Researcher: The target is a 2Fe-2S ferredoxin-type domain-containing protein from an unclassified Hyphomicrobium.

Target sequence: MKIHIYLADGSHFQREAIAGLRLLDLLRMYGFPVKAECGGACVCGTCHIRIPERWQHVLPPPTDEELAKLDDIPTADEASRLACQIETTNEMDGLEFEIQPDSLVQTYWVAG

Starting minibinder: GRVSAKTVDAVMEIMRLSDEGEVNAENFEEIIEEYDLDDERAYQALLIVIKDRLEIMKERGDEDDPNFEFFKEILKNQ

Structure prediction before any mutation:
Amino acid sequence: MKIHIYLADGSHFQREAIAGLRLLDLLRMYGFPVKAECGGACVCGTCHIRIPERWQHVLPPPTDEELAKLDDIPTADEASRLACQIETTNEMDGLEFEIQPDSLVQTYWVAG
Amino acid sequence: GRVSAKTVDAVMEIMRLSDEGEVNAENFEEIIEEYDLDDERAYQALLIVIKDRLEIMKERGDEDDPNFEFFKEILKNQ
């Protein structure tokens, strides 16, 4: 299946996926510089994506834990999900989503 | 099933070697063995990423990169 990954600057990437991949793991395998501060174990809220309304019907409903984490993200809205909470299915062929800027690795201050 | 975290780590290591121009049969096989990539779904996840990297390399005109031929041979054995 094919997925479409967007960055906030409008950059577009088309990538192949198989069913059974978390979107977070897919992003990491393709080298997108996403934060994964909890080691991909994943409820740390650092993998914020936005998914268009037209794709919402193929997504699993967010758990209460996911909703609580999203509620802590100031920029999150009704289109927001955590990439670690979405496992790909064959119904997601053509899926589109945008990686939010707060999920990309920023330069951290090295100690000192 | 779900693709495992160690499969993800193996794929990331292979792609890191590719970005450095250092992937070859020896270190590829070492990674497959070290991360214990013995299930079909894990190997399928690796192959889709390799396939995508090949298409990117073709679009950029990087077909003379040694990694290009190595990855082509990996896919050919499917």

Modeller: Nothing here is measured in a lab; every structure and every verdict on a change comes from a prediction model.

Researcher: What happens with R2H+V3I+V8Y in the binder?

Modeller: It ranks far worse, and no reliable complex emerges. In the starting binder, Arg2 sits against the target's like-charged Arg22, Val3 makes a backbone hydrogen bond to Gly20 and touches Leu21, and Val8 in helix 1 rests on Asp25 and Met29. A tyrosine ring may be too large for that last spot, though the three swaps cannot be separated.

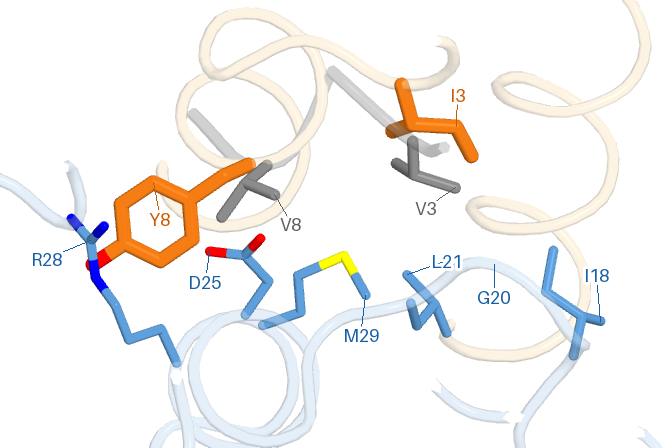
V8Y and V3I overlaid on the earlier pose near target Gly20, Leu21, Asp25 and Met29, with old side chains gray, new ones orange and target residues blue. Dashes in these pictures mark polar contacts in a single prediction; the text counts only contacts that most of the models share.

Researcher: And R2P+A45V?

Modeller: The modelled interface improves. Pro2 only grazes the target's Gly20 and Glu87, but it removes the positive charge beside Arg22. In helix 3, Ala45 hardly reaches target Ile18, whereas the larger Val45 settles against Leu21 and Met29. The binder's Met12 also gains contact with Met29. Less repulsion and fuller hydrophobic packing could both contribute. This mutant becomes the parent sequence, the base for further swaps.

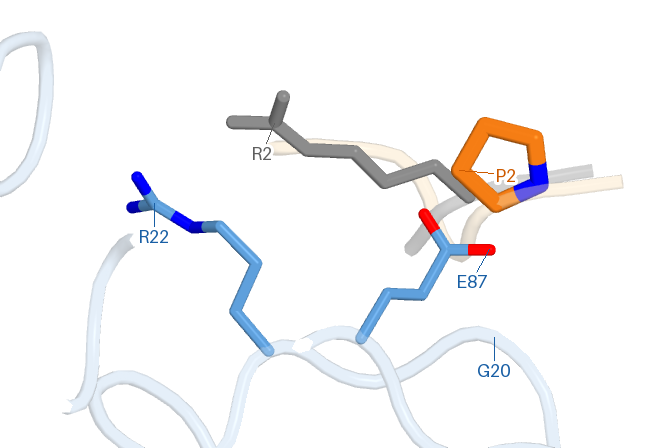
R2P beside target Gly20, Arg22 and Glu87.

Researcher: How does V3T+V49D+R60E fare?

Modeller: It underperforms badly in silico, with no dependable pose. In the parent sequence, Val3 lies on the target's Gly20 and Leu21, Val49 in helix 3 on Met29 and Tyr30, and Arg60 on Ala111. Aspartate at 49 is a plausible culprit, since burying a charge against nonpolar side chains is costly.

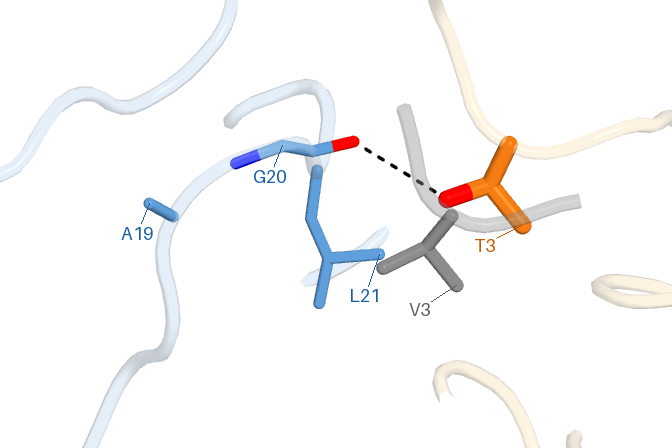
V3T near target Ala19, Gly20 and Leu21.

Researcher: What about V3M+M12W+I48H?

Modeller: The model ranks it far worse and cannot place it with confidence. Besides replacing Val3, it puts a bulky tryptophan where Met12 meets the target's Arg28 and Met29, and a polar ring where Ile48 of helix 3 covers Glu16 and Ala17. Either might spoil the fit.

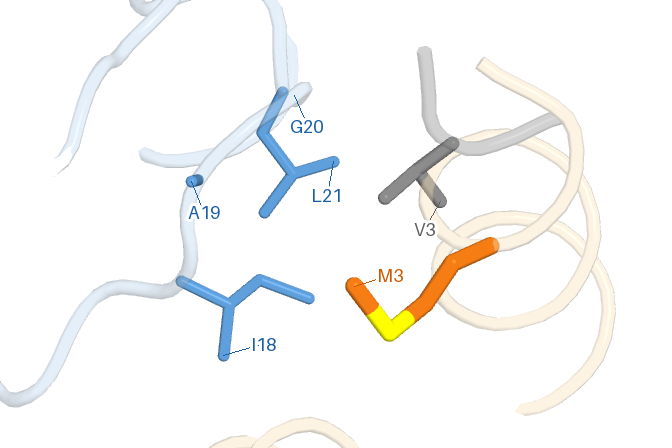
V3M near target Ile18, Ala19, Gly20 and Leu21.

Researcher: Next is V3P+V11R+V45I.

Modeller: The modelled interface deteriorates sharply, leaving no trustworthy pose. Proline lacks an amide hydrogen and restricts the backbone, which could disturb the pairing of position 3 with target Gly20. Arginine brings charge to where Val11 touches Met29, and isoleucine adds bulk where Val45 already meets Leu21 and Met29.

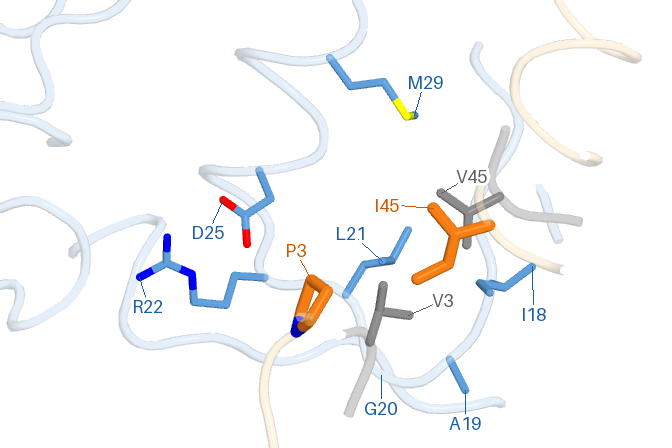
V3P and V45I near target Gly20, Leu21, Asp25 and Met29.

Researcher: What does V11N+R60W do?

Modeller: It ranks far below the parent sequence, and its placement is uncertain. Asparagine replaces the nonpolar Val11 against target Met29 and is also a poor helix former. Tryptophan replaces Arg60 beside target Ala111, so the loss could come from either site.

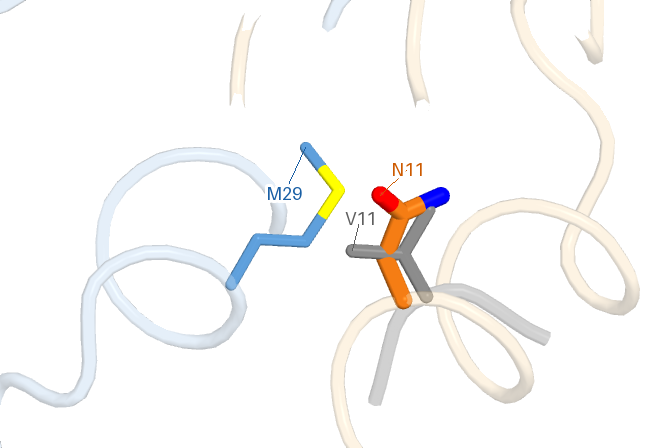
V11N beside target Met29.

Researcher: And R41K+I48L+K51R, all in helix 3?

Modeller: It ranks about the same. Lys41 keeps the hydrogen bond that Arg41 makes to the backbone of target Ala19, and Leu48 covers Glu16 and Ala17 as isoleucine does. Arg51 forms a salt bridge with Glu16, which Lys51 only brushes in this parent sequence. However, binder Val49 loses Tyr30 and Asp52 loses its packing on Arg15, perhaps cancelling the gain. The swaps are not kept.

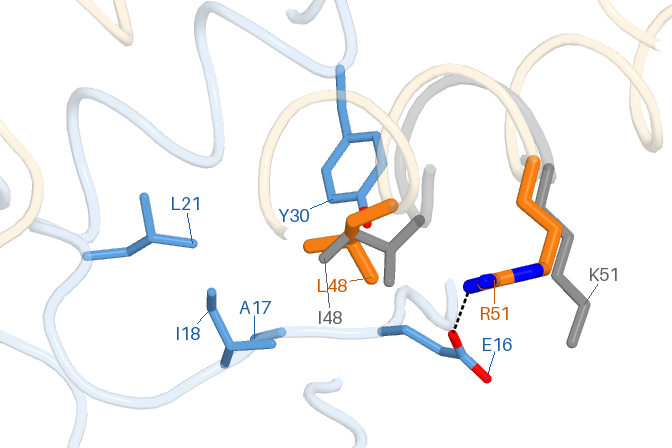
I48L and K51R near target Glu16, Ala17 and Ile18.

Researcher: How about V3I+A5S+M12L?

Modeller: This one outperforms the parent sequence in silico and replaces it. The contacts do not explain why. Ile3 retains valine's backbone bond to target Gly20 and its contact with Leu21, Leu12 meets Arg28 and Met29 as methionine does, and neither alanine nor serine at 5 engages the target steadily. The nonpolar side chains may simply fit more snugly. V3I is evidently tolerable, which points to R2H or V8Y in the first mutant.

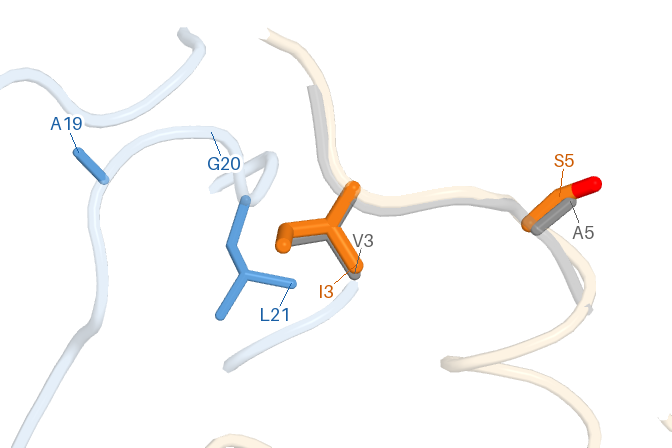
V3I and A5S near target Ala19, Gly20 and Leu21.

Researcher: What comes of L47I+I48L+D52H?

Modeller: It ranks worse. Leu48 keeps the target's Glu16 and Ala17 but lets go of Ile18. His52 still lies against Arg15 and Tyr30, without the salt bridge that Asp52 makes to Arg15, and the bridge from binder Lys51 to Glu16 also goes. Position 47 has no steady target contact either way. The combined losses may explain the drop, but no single swap can be blamed.

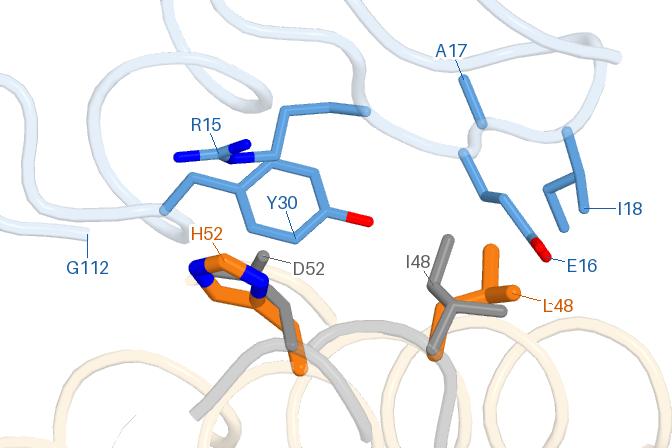
I48L and D52H near target Arg15, Glu16, Ile18 and Tyr30.

Researcher: And P2N+I3A+L12V?

Modeller: The modelled interface deteriorates. Ala3 loses the backbone bond to target Gly20 and scarcely reaches Leu21, suggesting that this loop needs a larger side chain to hold it in place. Asn2 is as peripheral as proline, and Val12 keeps Arg28 and Met29. Binder Asp9 gains a salt bridge to Arg28, but Ile48 loses Ala17 and Lys51 loses its bridge to Glu16.

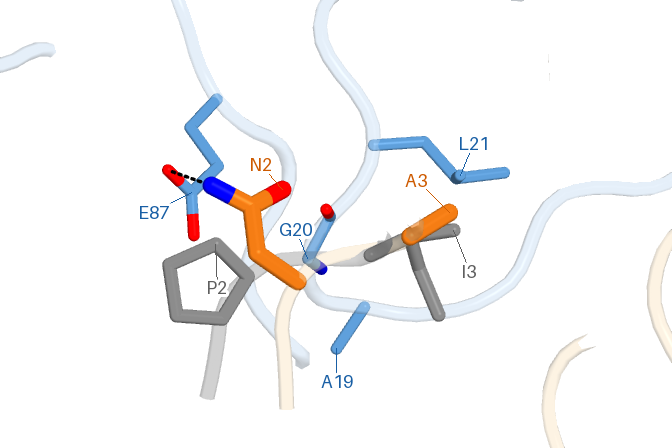
I3A and P2N near target Gly20, Leu21 and Glu87.

Researcher: What about V11E+V45E+D52E?

Modeller: It underperforms by a wide margin in silico, with no credible docking. Val11 touches the target's Met29, and Val45 sits among Ile18, Leu21 and Met29, so two carboxylates would land on a hydrophobic patch. That seems more damaging than lengthening Asp52, where glutamate could in principle still pair with target Arg15.

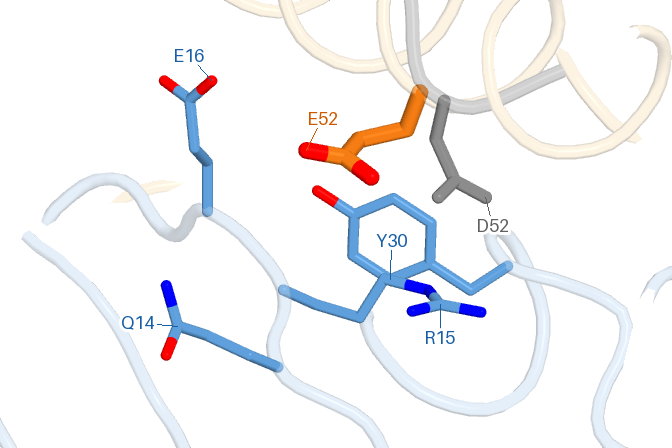
D52E overlaid on the earlier pose near target Arg15, Glu16 and Tyr30.

Researcher: How does N24T+I48L compare?

Modeller: It ranks worse. Binder position 24 is in a loop and has no steady target contact as asparagine or threonine. Leu48 again holds the target's Glu16 and Ala17 while dropping Ile18. That is the only visible loss, though an indirect effect of the loop swap is also possible.

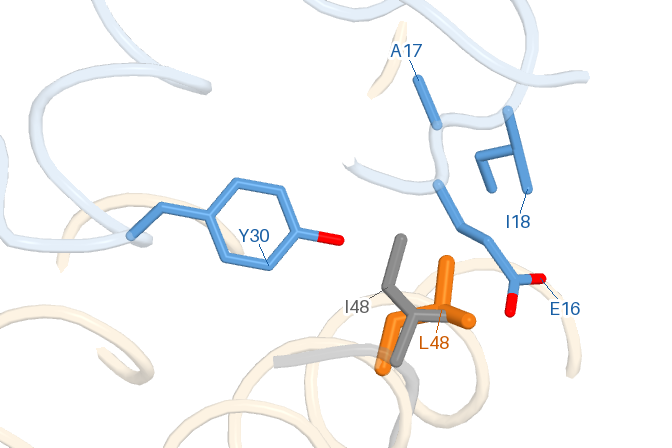
I48L near target Glu16, Ala17, Ile18 and Tyr30.

Researcher: Next, R41Y+I48Y+I56L.

Modeller: The modelled interface deteriorates severely, and the binder finds no convincing position. The mutant gives up Arg41, which donates a hydrogen bond to the backbone of target Ala19, and puts a large ring where Ile48 fits against Glu16, Ala17 and Ile18. Both seem more disruptive than reshaping Ile56 beside Ala111.

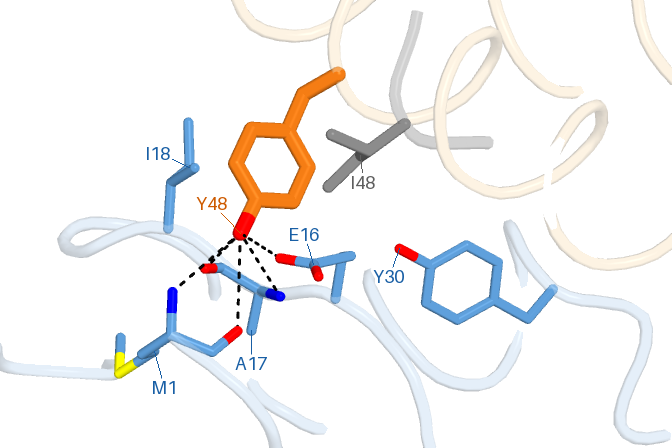
I48Y near target Glu16, Ala17, Ile18 and Tyr30.

Researcher: And F28Y+I48L?

Modeller: It is level with the parent sequence, which stays. Binder position 28, in helix 2, makes no steady target contact with either ring. Leu48 loses target Ile18 once more, this time with no net penalty, so that loss alone is a weak explanation for the drop with N24T+I48L.

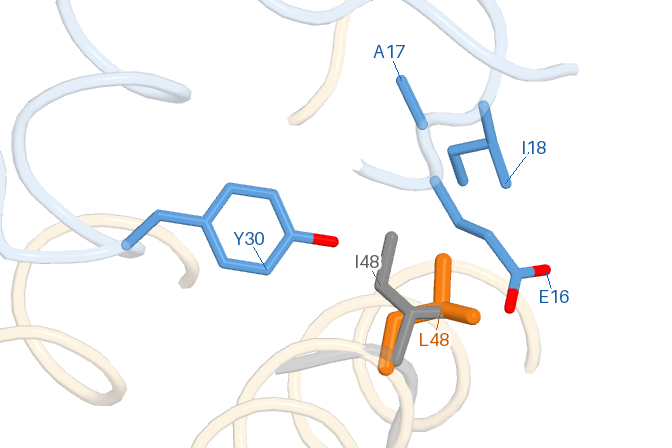
I48L beside target Glu16, Ala17 and Ile18.

Researcher: What happens with I31Q+D52H+E63H?

Modeller: It ranks better and becomes the parent sequence. His52 lies against the target's Arg15 and Tyr30 without aspartate's salt bridge, while positions 31 in helix 2 and 63 in a loop stay clear of the target before and after. The gains appear elsewhere: binder Ser5 now hydrogen bonds to Arg22 and Asp25, and Ile3 reaches Ile18. Meanwhile Val11 leaves Met29, and Val45 leaves Ile18 and Leu21. The binder seems to resettle toward its N-terminal contacts. D52H also appears in a mutant that ranks worse, so it cannot take the credit alone.

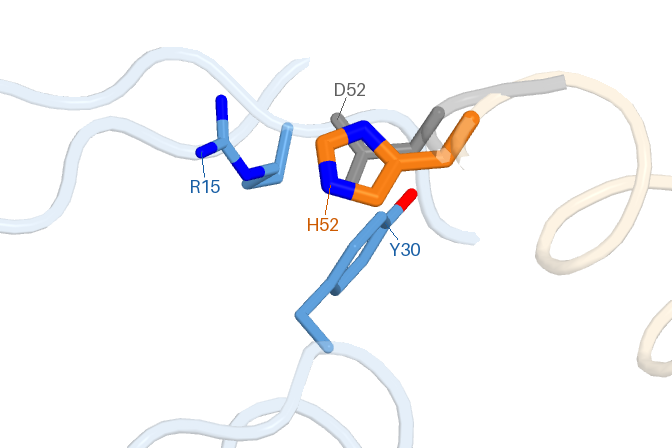
D52H beside target Arg15 and Tyr30.

Researcher: How about V8A+I48E+V49L?

Modeller: It ranks far worse, without a reliable pose. All three original residues touch the target's Met29, with Val8 also on Asp25 and Arg28, and Ile48 on Glu16. Alanine probably leaves a gap, and glutamate at 48 would face the like-charged Glu16. Leucine at 49 is chemically the mildest change.

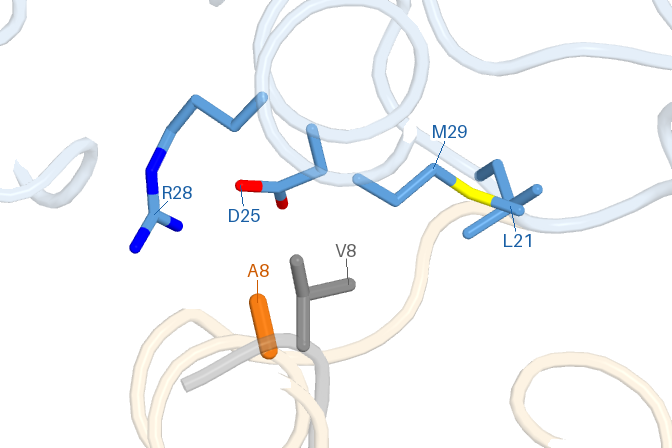
V8A overlaid on the earlier pose near target Leu21, Asp25, Arg28 and Met29.

Researcher: And L12M+V49L+K51E?

Modeller: The ranking is essentially unchanged, so the parent sequence stays. Met12 adds the target's Arg28 to its Met29 contact, Leu49 adds Tyr30, and Ile48 picks up Ala17. Against that, Glu51 loses lysine's salt bridge to Glu16, Val8 slips off Arg28 and Met29, and Ile48 also leaves Met29. Leucine can thus be accommodated at 49, making V8A or I48E the likelier trouble in the previous mutant.

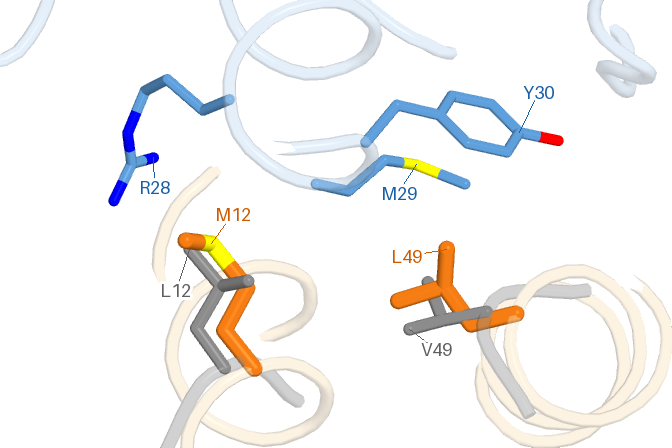
L12M and V49L near target Arg28, Met29 and Tyr30.

Researcher: What does K6R+I48L+H52D do?

Modeller: It neither outperforms nor underperforms in silico, and is not adopted. Asp52 restores the salt bridge to target Arg15 and still touches Tyr30. Leu48 adds Ala17 to isoleucine's contacts with Glu16 and Met29, and position 6 in helix 1 remains off the interface. Histidine and aspartate both appear workable at 52.

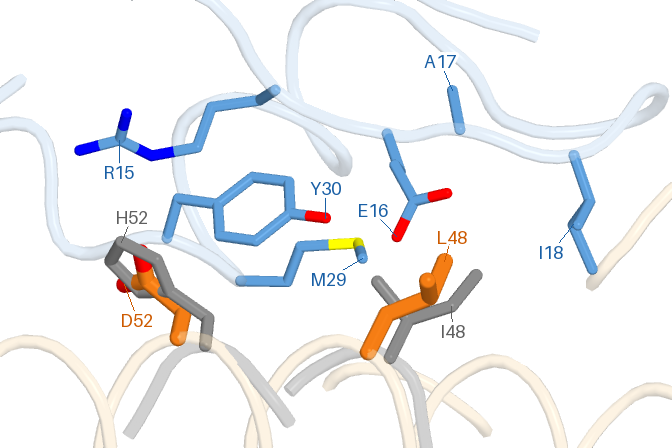
I48L and H52D near target Arg15, Glu16, Ala17, Met29 and Tyr30.

Researcher: And V8R+L12F+R41K?

Modeller: The modelled interface deteriorates greatly. Arg8 forms a salt bridge with target Asp25, but it sits near the positive Arg22 and gives up valine's contacts with Arg28 and Met29. Binder Ser5 loses both hydrogen bonds, and Ile3 loses Ile18. Phe12 touches Arg28 as well as Met29, while Lys41 no longer bonds to the Ala19 backbone. Since Lys41 keeps that bond in an earlier mutant, the larger helix 1 residues may be displacing the binder.

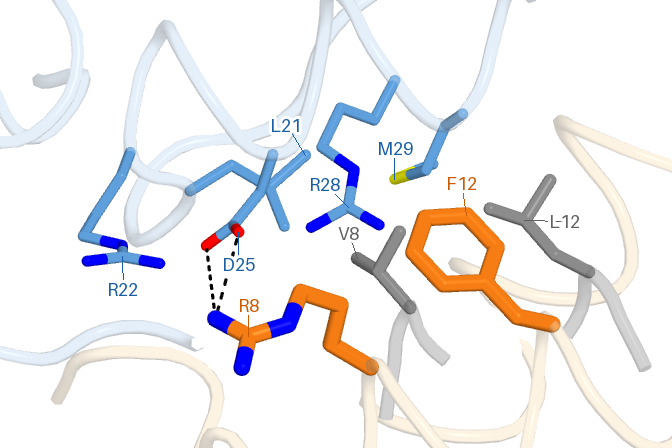
V8R and L12F near target Arg22, Asp25, Arg28 and Met29.

Researcher: Which design comes out best overall?

Modeller: The one carrying R2P+V3I+A5S+M12L+I31Q+A45V+D52H+E63H. It ranks far better than the start, and its predicted interface is confident.

Final sequence: GPISSKTVDAVLEIMRLSDEGEVNAENFEEQIEEYDLDDERAYQVLLIVIKHRLEIMKERGDHDDPNFEFFKEILKNQ

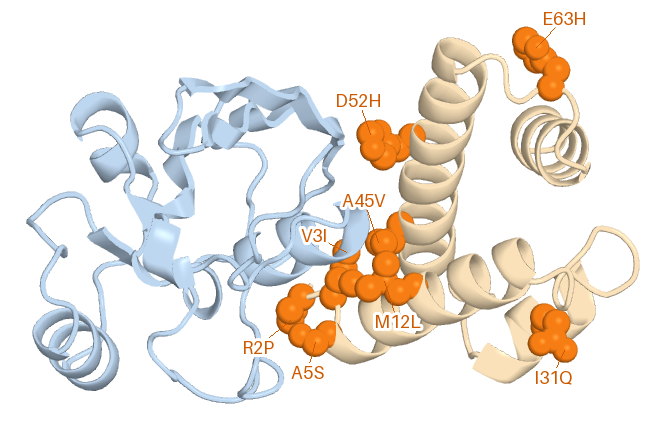
The final complex, with the target pale blue, the binder pale orange and side chains that differ from the start as orange spheres.

Researcher: So what does this target want from a binder?

Modeller: The predictions favor compact aliphatic side chains around the target's Met29, supplied by binder Val8 and Leu12 from helix 1 and Val45, Ile48 and Val49 from helix 3. Methionine at 12 and leucine at 49 are tolerated, while leucine at 48 features only in level or worse mutants. Position 3 suits valine or isoleucine, lying on target Leu21 with a backbone bond to Gly20.

Polar contacts surround this core: binder Ser5 with the target's Arg22 and Asp25, Asp9 with Arg28, Arg41 with the Ala19 backbone and Lys51 with Glu16, plus histidine or aspartate at 52 beside Arg15 and Tyr30. The salt bridges from 51 and 52 appear negotiable.

The predictions argue against charged or strongly polar residues at binder positions 8, 11, 45, 48 and 49, aromatic rings at 8, 12 and 48, alanine at 3 or 8, and positive charge beside the target's Arg22. Every mutant combines several swaps, so these preferences are inferred from the pattern as a whole.